# Fitting a nanobody to the toxin RelE

This site on the toxin RelE poses a mixed chemical problem. A strand offers backbone hydrogen bonds, while the neighboring helices intersperse hydrophobic side chains with lysines and glutamates. A binder has to cover the nonpolar surface without burying polar groups that lack a partner.

Target sequence: MDYKIKFLKNVTEKDLPSLPIKIESRVNKAIQERLTVDPVNLGEPLYHSFKGFRRLRVGDYRIMYCADTTKHEVTIVTIGHRDTIYEKALKVLKNHVFQ

Starting nanobody (VHH): EVQLVESGGGLVQPGGSLTLSCAASGSISVINIMAWYRQAPGKKRELVAGIKRAGGTIYMDSVKGRFTISRDNAKNSVYLQMNSLRAEDTAVYYCAANIVDREGTFGEYWGQGTLVTVSS

Computed backbone of the complex, before any changes:
Amino acid sequence: MDYKIKFLKNVTEKDLPSLPIKIESRVNKAIQERLTVDPVNLGEPLYHSFKGFRRLRVGDYRIMYCADTTKHEVTIVTIGHRDTIYEKALKVLKNHVFQ
Amino acid sequence: EVQLVESGGGLVQPGGSLTLSCAASGSISVINIMAWYRQAPGKKRELVAGIKRAGGTIYMDSVKGRFTISRDNAKNSVYLQMNSLRAEDTAVYYCAANIVDREGTFGEYWGQGTLVTVSS
């Protein structure tokens, strides 16, 4: 069973619209072809402040996500340039109250 | 439940024009990129043109200046105006879209294809 891909609202409303079309196309393809199939092994785990999250590289851009292997769901948390992705991710996670 | 349906393919002489149309229907929240691909016999499928929701576009080099992609977001539709057609444009043309459905699920969707034949 392939993983379902869910986007946080900021990804749909802010991150994807801000990308150049060539980058957005490559990002969409990476999500569809890699994260639906094997999100645990095809992305790199993150540590410390981002423990439990993973990243996938697309050129100079990063897709930050988490995978729920029980529900077979991947949640895309944010997408951005390598230089700014972690600052963006902290803002996104601060606004999402996790228990 | 999301479907893409293409139309507008057919037989045309070299130098002629065709307009391809594609409409998306079903449980749609947002359509991101819409695109046209084509596949000629014995060749790999290739991106012809793509368009973002806000109108940014990309074209393969061989169609620049001859083809124009456009979209109507209110109708969930994308169009490909093909002018100055050549024999090498002969292919099955596929509509594709990246769609977030009303459950929030992201996916890539494809139509069944429409044949364009450019021949004397």

Numbering is sequential along each chain and follows no antibody scheme. All structures and outcomes here are computed predictions, untested by experiment. Each variant is built from, and compared with, the best design so far, called the template.

## 1. T105Q

Binder T105, in CDR3, hydrogen-bonds to target K6. If T105Q goes ahead, the template is predicted to remain the better binder, so it stays.

The variant has no reliable pose from which to read contacts. One possibility is that a short, β-branched residue suits this spot beside the target strand better than flexible glutamine.

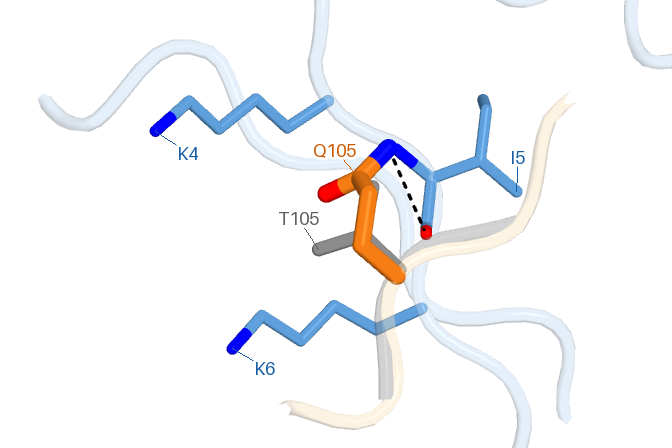
T105Q near target K4, I5 and K6, with the old side chain gray, the new one orange and target residues blue. The close-ups each come from a single predicted structure, whose polar contacts are dashed; the text follows the consensus of the predictions, so the two can differ.

## 2. G104D+T105Q

Binder G104 only grazes target I5, K6 and F7, while T105 hydrogen-bonds to K6. The complex bearing G104D+T105Q is predicted to be far looser than with the template, and neither replacement is kept.

Its geometry is uncertain. The loss exceeds that of T105Q alone, suggesting that aspartate adds a cost, perhaps by bringing a charge near the target's F7 ring.

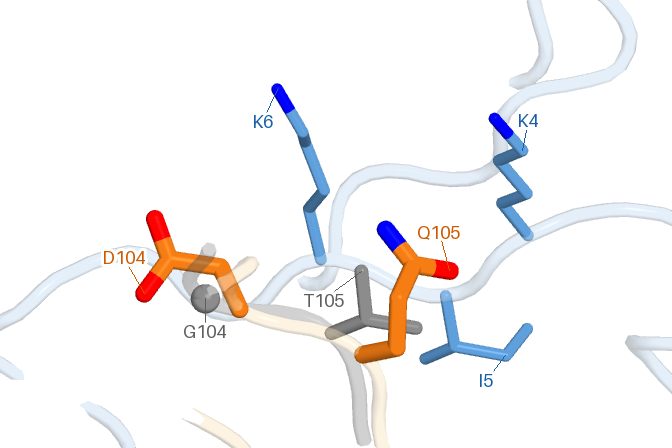
G104D+T105Q beside target K4, I5 and K6.

## 3. I58V+F106L

Binder I58, in CDR2, rests against target I21 and K22. Binder F106 pairs its backbone with target I5 and packs against I5, F7, N28 and I31. Introduced into the template, I58V+F106L produces a large predicted loss in binding and is dropped.

No dependable pose emerges. Leucine may be too small to span strand and helix as phenylalanine does, though the valine could also contribute.

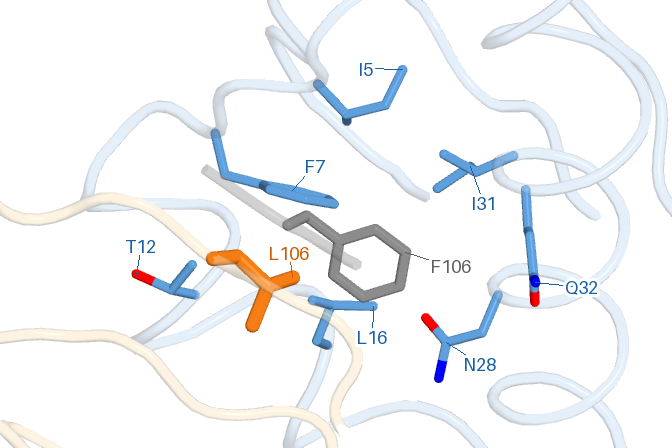
F106L among target residues including I5, F7, N28 and I31.

## 4. I51L+T105R

Binder I51 has only marginal contact with target I21, and T105 hydrogen-bonds to target K6. Put simply, I51L+T105R is expected to make this binder stick far less tightly, so the template stands.

The new contacts cannot be assigned. Arginine near target K4 and K6 could be repelled, and leucine could disturb CDR2, but the effects are not separated.

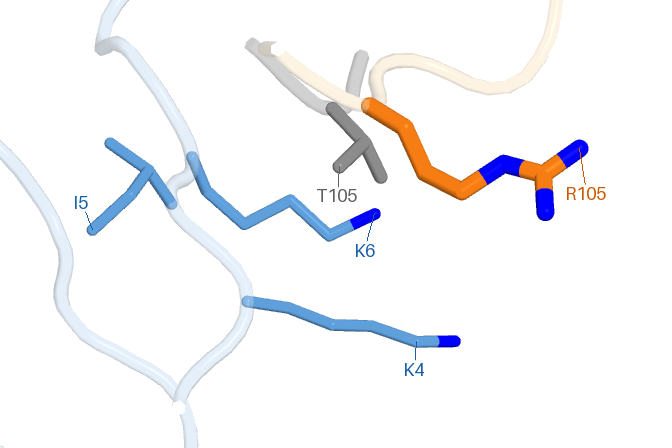
T105R laid onto the template's pose, near target K4, I5 and K6.

## 5. S29Y+G104A

Binder S29, in CDR1, makes no lasting target contact, and G104 skims target I5, K6 and F7. Prediction: S29Y+G104A strengthens binding. This variant becomes the template.

Y29 lies against target T12 and hydrogen-bonds to E13, while A104 pairs its backbone with that of target F7. Binder R53 also gains a hydrogen bond to the target's T12 backbone. Tyrosine plausibly supplies reach and alanine a less flexible loop, and either could drive the gain.

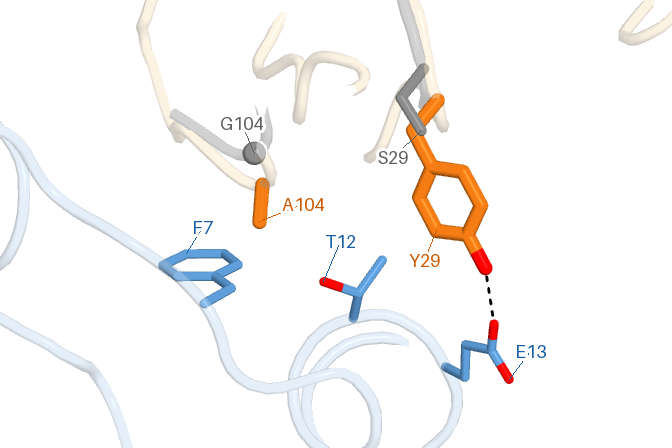
S29Y+G104A with target F7, T12 and E13.

## 6. I33E+F106E

Binder I33 sits against target E24 and S25, while F106 bonds to the target's I5 backbone and contacts I5, F7, N28 and I31. With I33E+F106E, the binder is predicted to rank far below the template, which is retained.

The variant cannot be placed with confidence. Both replacements look costly: one puts a carboxylate beside target E24, the other puts one in a largely hydrophobic patch.

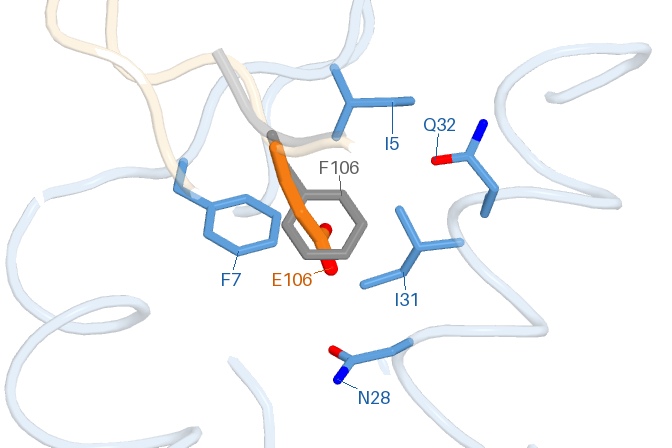
F106E overlaid on the template's pose, with target I5, F7, N28, I31 and Q32.

## 7. I58Q

Binder I58 touches target I21 and K22. If I58Q goes ahead, the template is predicted to be outperformed as a binder, so the replacement is carried forward.

Q58 keeps the contact with I21 and loses the one with K22, which does not explain the gain. A polar amide may simply be better suited to a position that could be partly exposed to water.

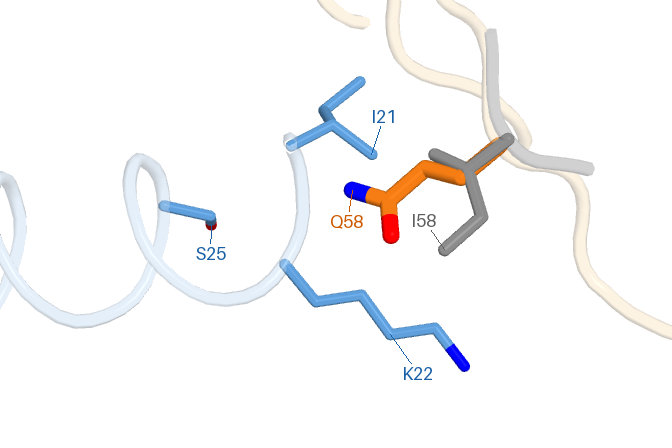
I58Q beside target I21, K22 and S25.

## 8. V100I

Binder V100, in CDR3, packs against target F7. The complex bearing V100I is computed to be far looser than with the template, so valine stays.

No trustworthy pose is available. Isoleucine is just as nonpolar and only a methylene larger, so the result suggests there is little spare room against the F7 ring.

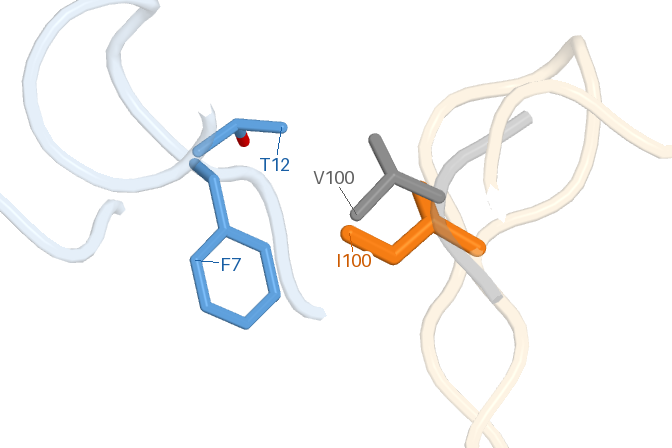
V100I near target F7 and T12.

## 9. I33F+R53M

Binder I33 contacts target E24 and S25, and R53 hydrogen-bonds to the target's T12 backbone. Introducing I33F+R53M produces a large modelled loss in binding, and the pair is discarded.

The binding arrangement is unresolved. Phenylalanine may crowd the helix, while methionine lacks arginine's side-chain hydrogen-bond donors. Either could account for the loss.

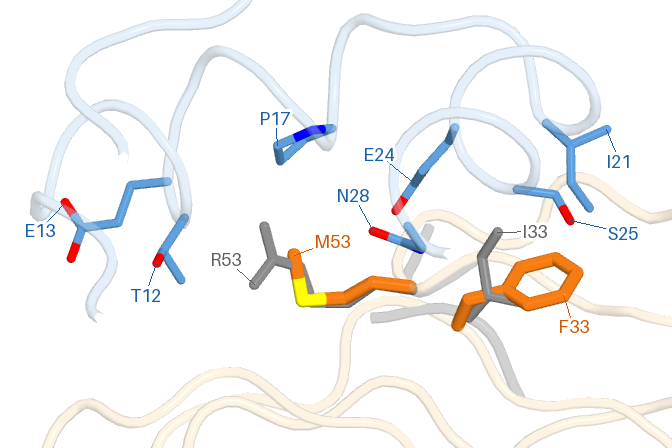
I33F+R53M laid onto the template's pose, with target residues including T12, P17, E24 and S25.

## 10. Q58L+A104F

Binder Q58 touches target I21, and A104 pairs with the target's F7 backbone. Put simply, Q58L+A104F is predicted to make the binder stick much less tightly. The template is unchanged.

L58 contacts target I21 and K22, while F104 keeps the backbone bond and reaches target K9. These added contacts do not explain the loss. The bulky ring may strain the loop, or the removal of glutamine may undo its earlier benefit.

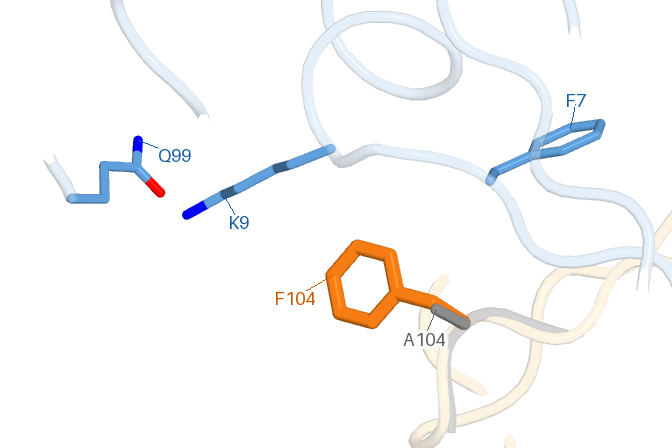
A104F with target F7, K9 and Q99.

## 11. I33K+A104S

Binder I33 lies against target E24 and S25, and A104 bonds to the target's F7 backbone. Prediction: I33K+A104S greatly weakens binding, so neither replacement is adopted.

Lysine might seem a natural partner for E24, but no reliable pose supports such a pairing. Position 33 may need compact nonpolar packing more than an opposite charge, although the serine's share is unknown.

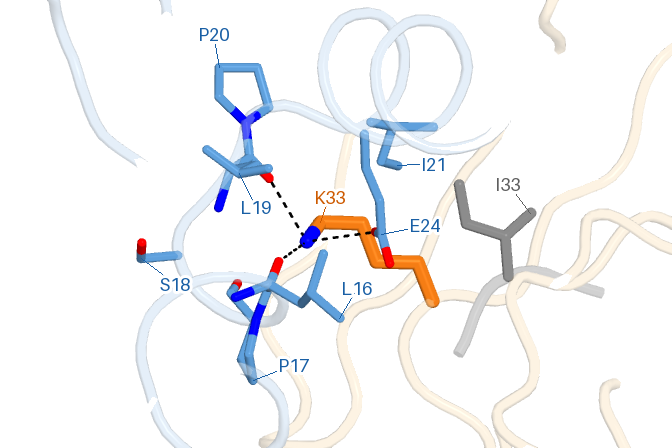
I33K with target residues including L16, P17, I21 and E24.

## 12. K52N+T105V

Binder K52 forms a salt bridge with target E24, packs against I21 and hydrogen-bonds to the P17 and L19 backbones. Binder T105 now touches target K4 as well as hydrogen-bonding to K6. With K52N+T105V, the binder is expected to rank above the template, and it takes over that role.

N52 keeps the contact with target I21 and hydrogen-bonds to E24. V105 packs against target K4 and K6, and binder E103 loses its backbone hydrogen bond to K6. Valine's preference for strand geometry and its fit against the lysines' hydrocarbon stems may outweigh the lost polar bonds, but asparagine could equally be responsible.

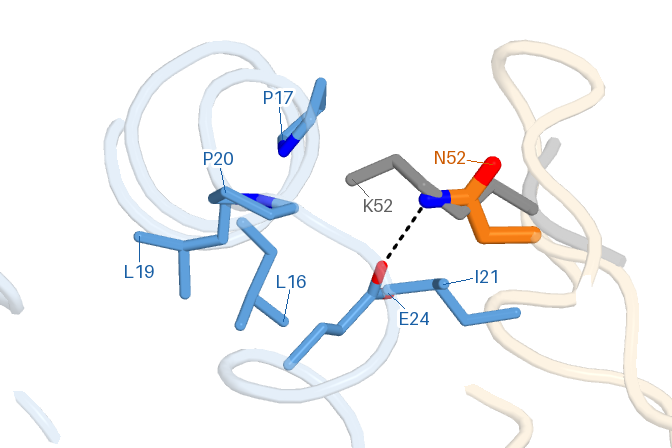
K52N near target residues including P17, L19, I21 and E24.

## 13. V30T+I33K

Binder V30 rests on target T12, and I33 on target E24 and S25. If V30T+I33K goes ahead, the template is predicted to be by far the better binder, so it is kept.

The variant's placement is uncertain. I33K has now accompanied a large loss with two different partners, which casts suspicion on the lysine without clearing V30T.

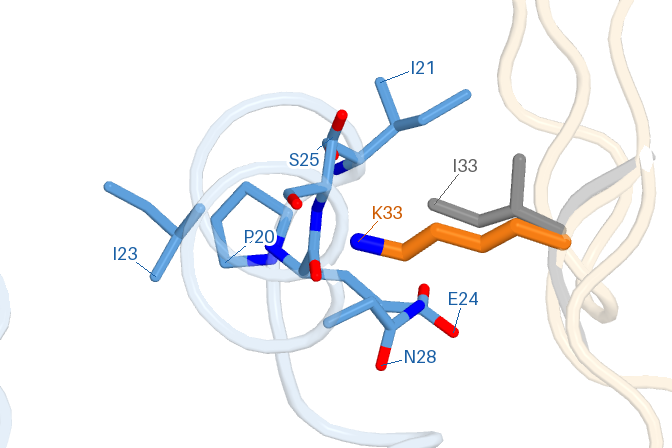
I33K overlaid on the template's pose, with target residues including I21, E24, S25 and N28.

## 14. Y29I+N32I

Binder Y29 contacts target T12 and hydrogen-bonds to E13, while N32 only brushes target F7, L16 and E24. The complex bearing Y29I+N32I is modelled as far looser than with the template and is set aside.

Binder I32 gains packing against target L16 and E24, and R53 against target P17. However, I29 holds no stable contact, and binder V30 lets go of target T12. Losing CDR1's hold around T12 and E13 probably costs more than the new packing returns.

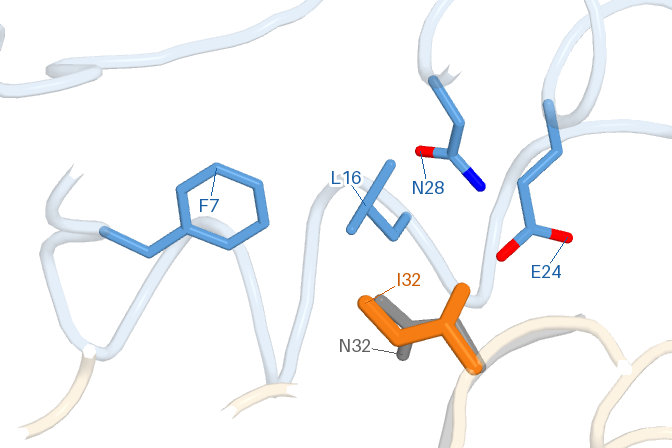
N32I with target F7, L16, E24 and N28.

## 15. N32D+A54K

Binder N32 has faint contact with target F7, L16 and E24, and A54 has no consistent partner. Introduced into the template, N32D+A54K produces a predicted gain in binding. Both replacements are carried forward.

D32 hydrogen-bonds to target N28 and lies against E24, despite their like charges. K54 packs against target P17 and hydrogen-bonds to its backbone, and binder R53 also settles on P17. These contacts may outweigh the repulsion, but whether aspartate helps or is merely tolerated remains open.

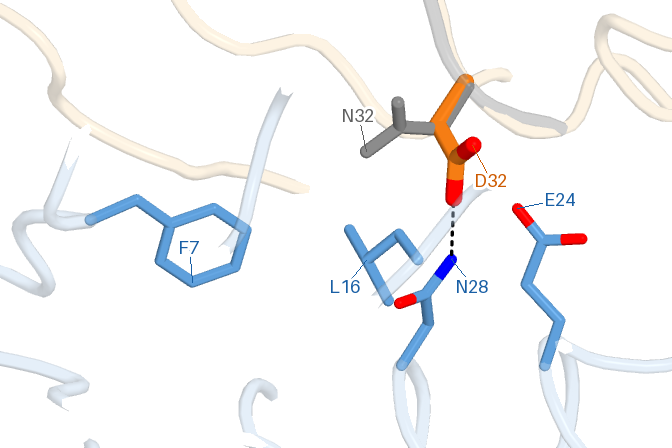
N32D with target F7, L16, E24 and N28.

## 16. D32H+I33N

Binder D32 hydrogen-bonds to target N28 and sits against the like-charged E24, while I33 contacts target E24 and S25. Put simply, D32H+I33N is expected to make the binder stick far less tightly, and the template stays.

No convincing pose results. Any relief of repulsion is apparently outweighed, perhaps by histidine's bulk or by the loss of isoleucine's packing.

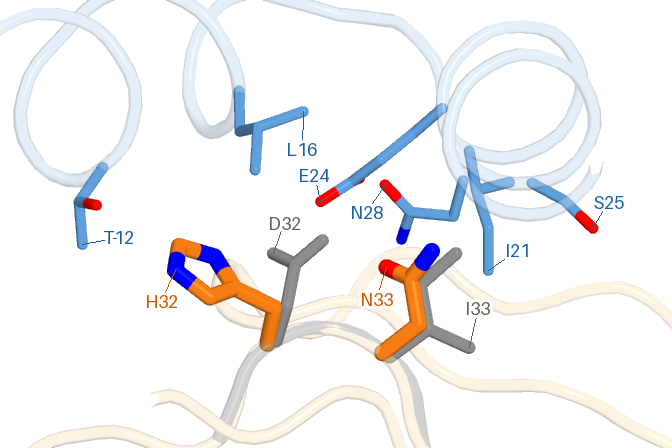
D32H+I33N laid onto the template's pose, with target residues including L16, E24, S25 and N28.

## 17. E103D+A104T

Binder E103 scarcely reaches target K6, and A104 pairs with the target's F7 backbone. Prediction: E103D+A104T leaves binding about as it is, so the template is retained.

D103 remains at the fringe of target K6, and T104 preserves the bond to target F7. Because that bond uses the backbone, a modest, uncharged side chain can probably be accommodated.

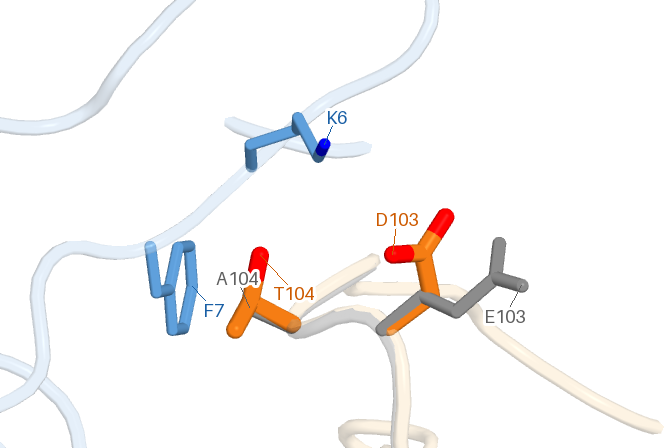
E103D+A104T beside target K6 and F7.

## The final design

The best design is variant 15, which carries S29Y+N32D+K52N+A54K+I58Q+G104A+T105V. It is predicted to bind far better than the starting nanobody, and its interface is modelled with confidence.

Final sequence: EVQLVESGGGLVQPGGSLTLSCAASGSIYVIDIMAWYRQAPGKKRELVAGINRKGGTQYMDSVKGRFTISRDNAKNSVYLQMNSLRAEDTAVYYCAANIVDREAVFGEYWGQGTLVTVSS

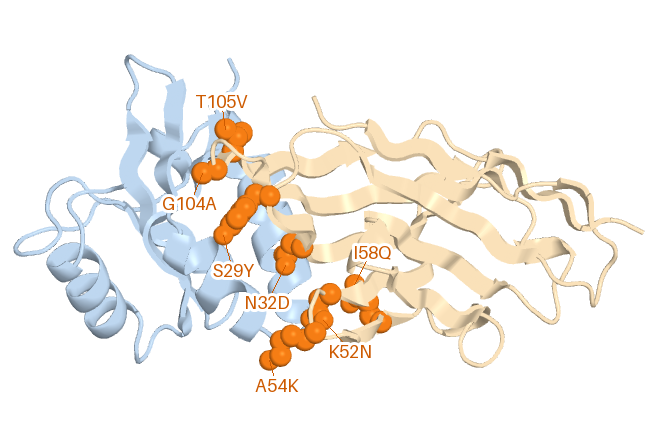
The final complex, with the target pale blue, the binder pale orange and side chains that differ from the start as orange spheres.

## What RelE wants from a binder

Along the target strand, the predictions favor CDR3 backbone pairing, from binder 104 to target F7 and from binder 106 to target I5. They prefer a small, uncharged residue at 104, a β-branched one at 105, valine at 100 and phenylalanine at 106 to bridge strand and helix.

On the helices, they favor binder Y29 and V30 over target T12, I33 against target E24 and S25, R53 and K54 at target P17, and the amides N52 and Q58 beside target I21. Binder D32 and N98 hydrogen-bond to target N28, and E108 engages target K29 and Q32, although N98 and E108 are never varied. Among the retained replacements, only I58Q is assessed alone.

The predictions argue against enlarging binder V100 or putting glutamine at 105. Less directly, paired replacements warn against changing I33, removing the rings at 29 and 106, placing charge or a bulky ring at 104, or using arginine at 105. Close fit appears to be a better guide here than added contacts or opposite charges alone.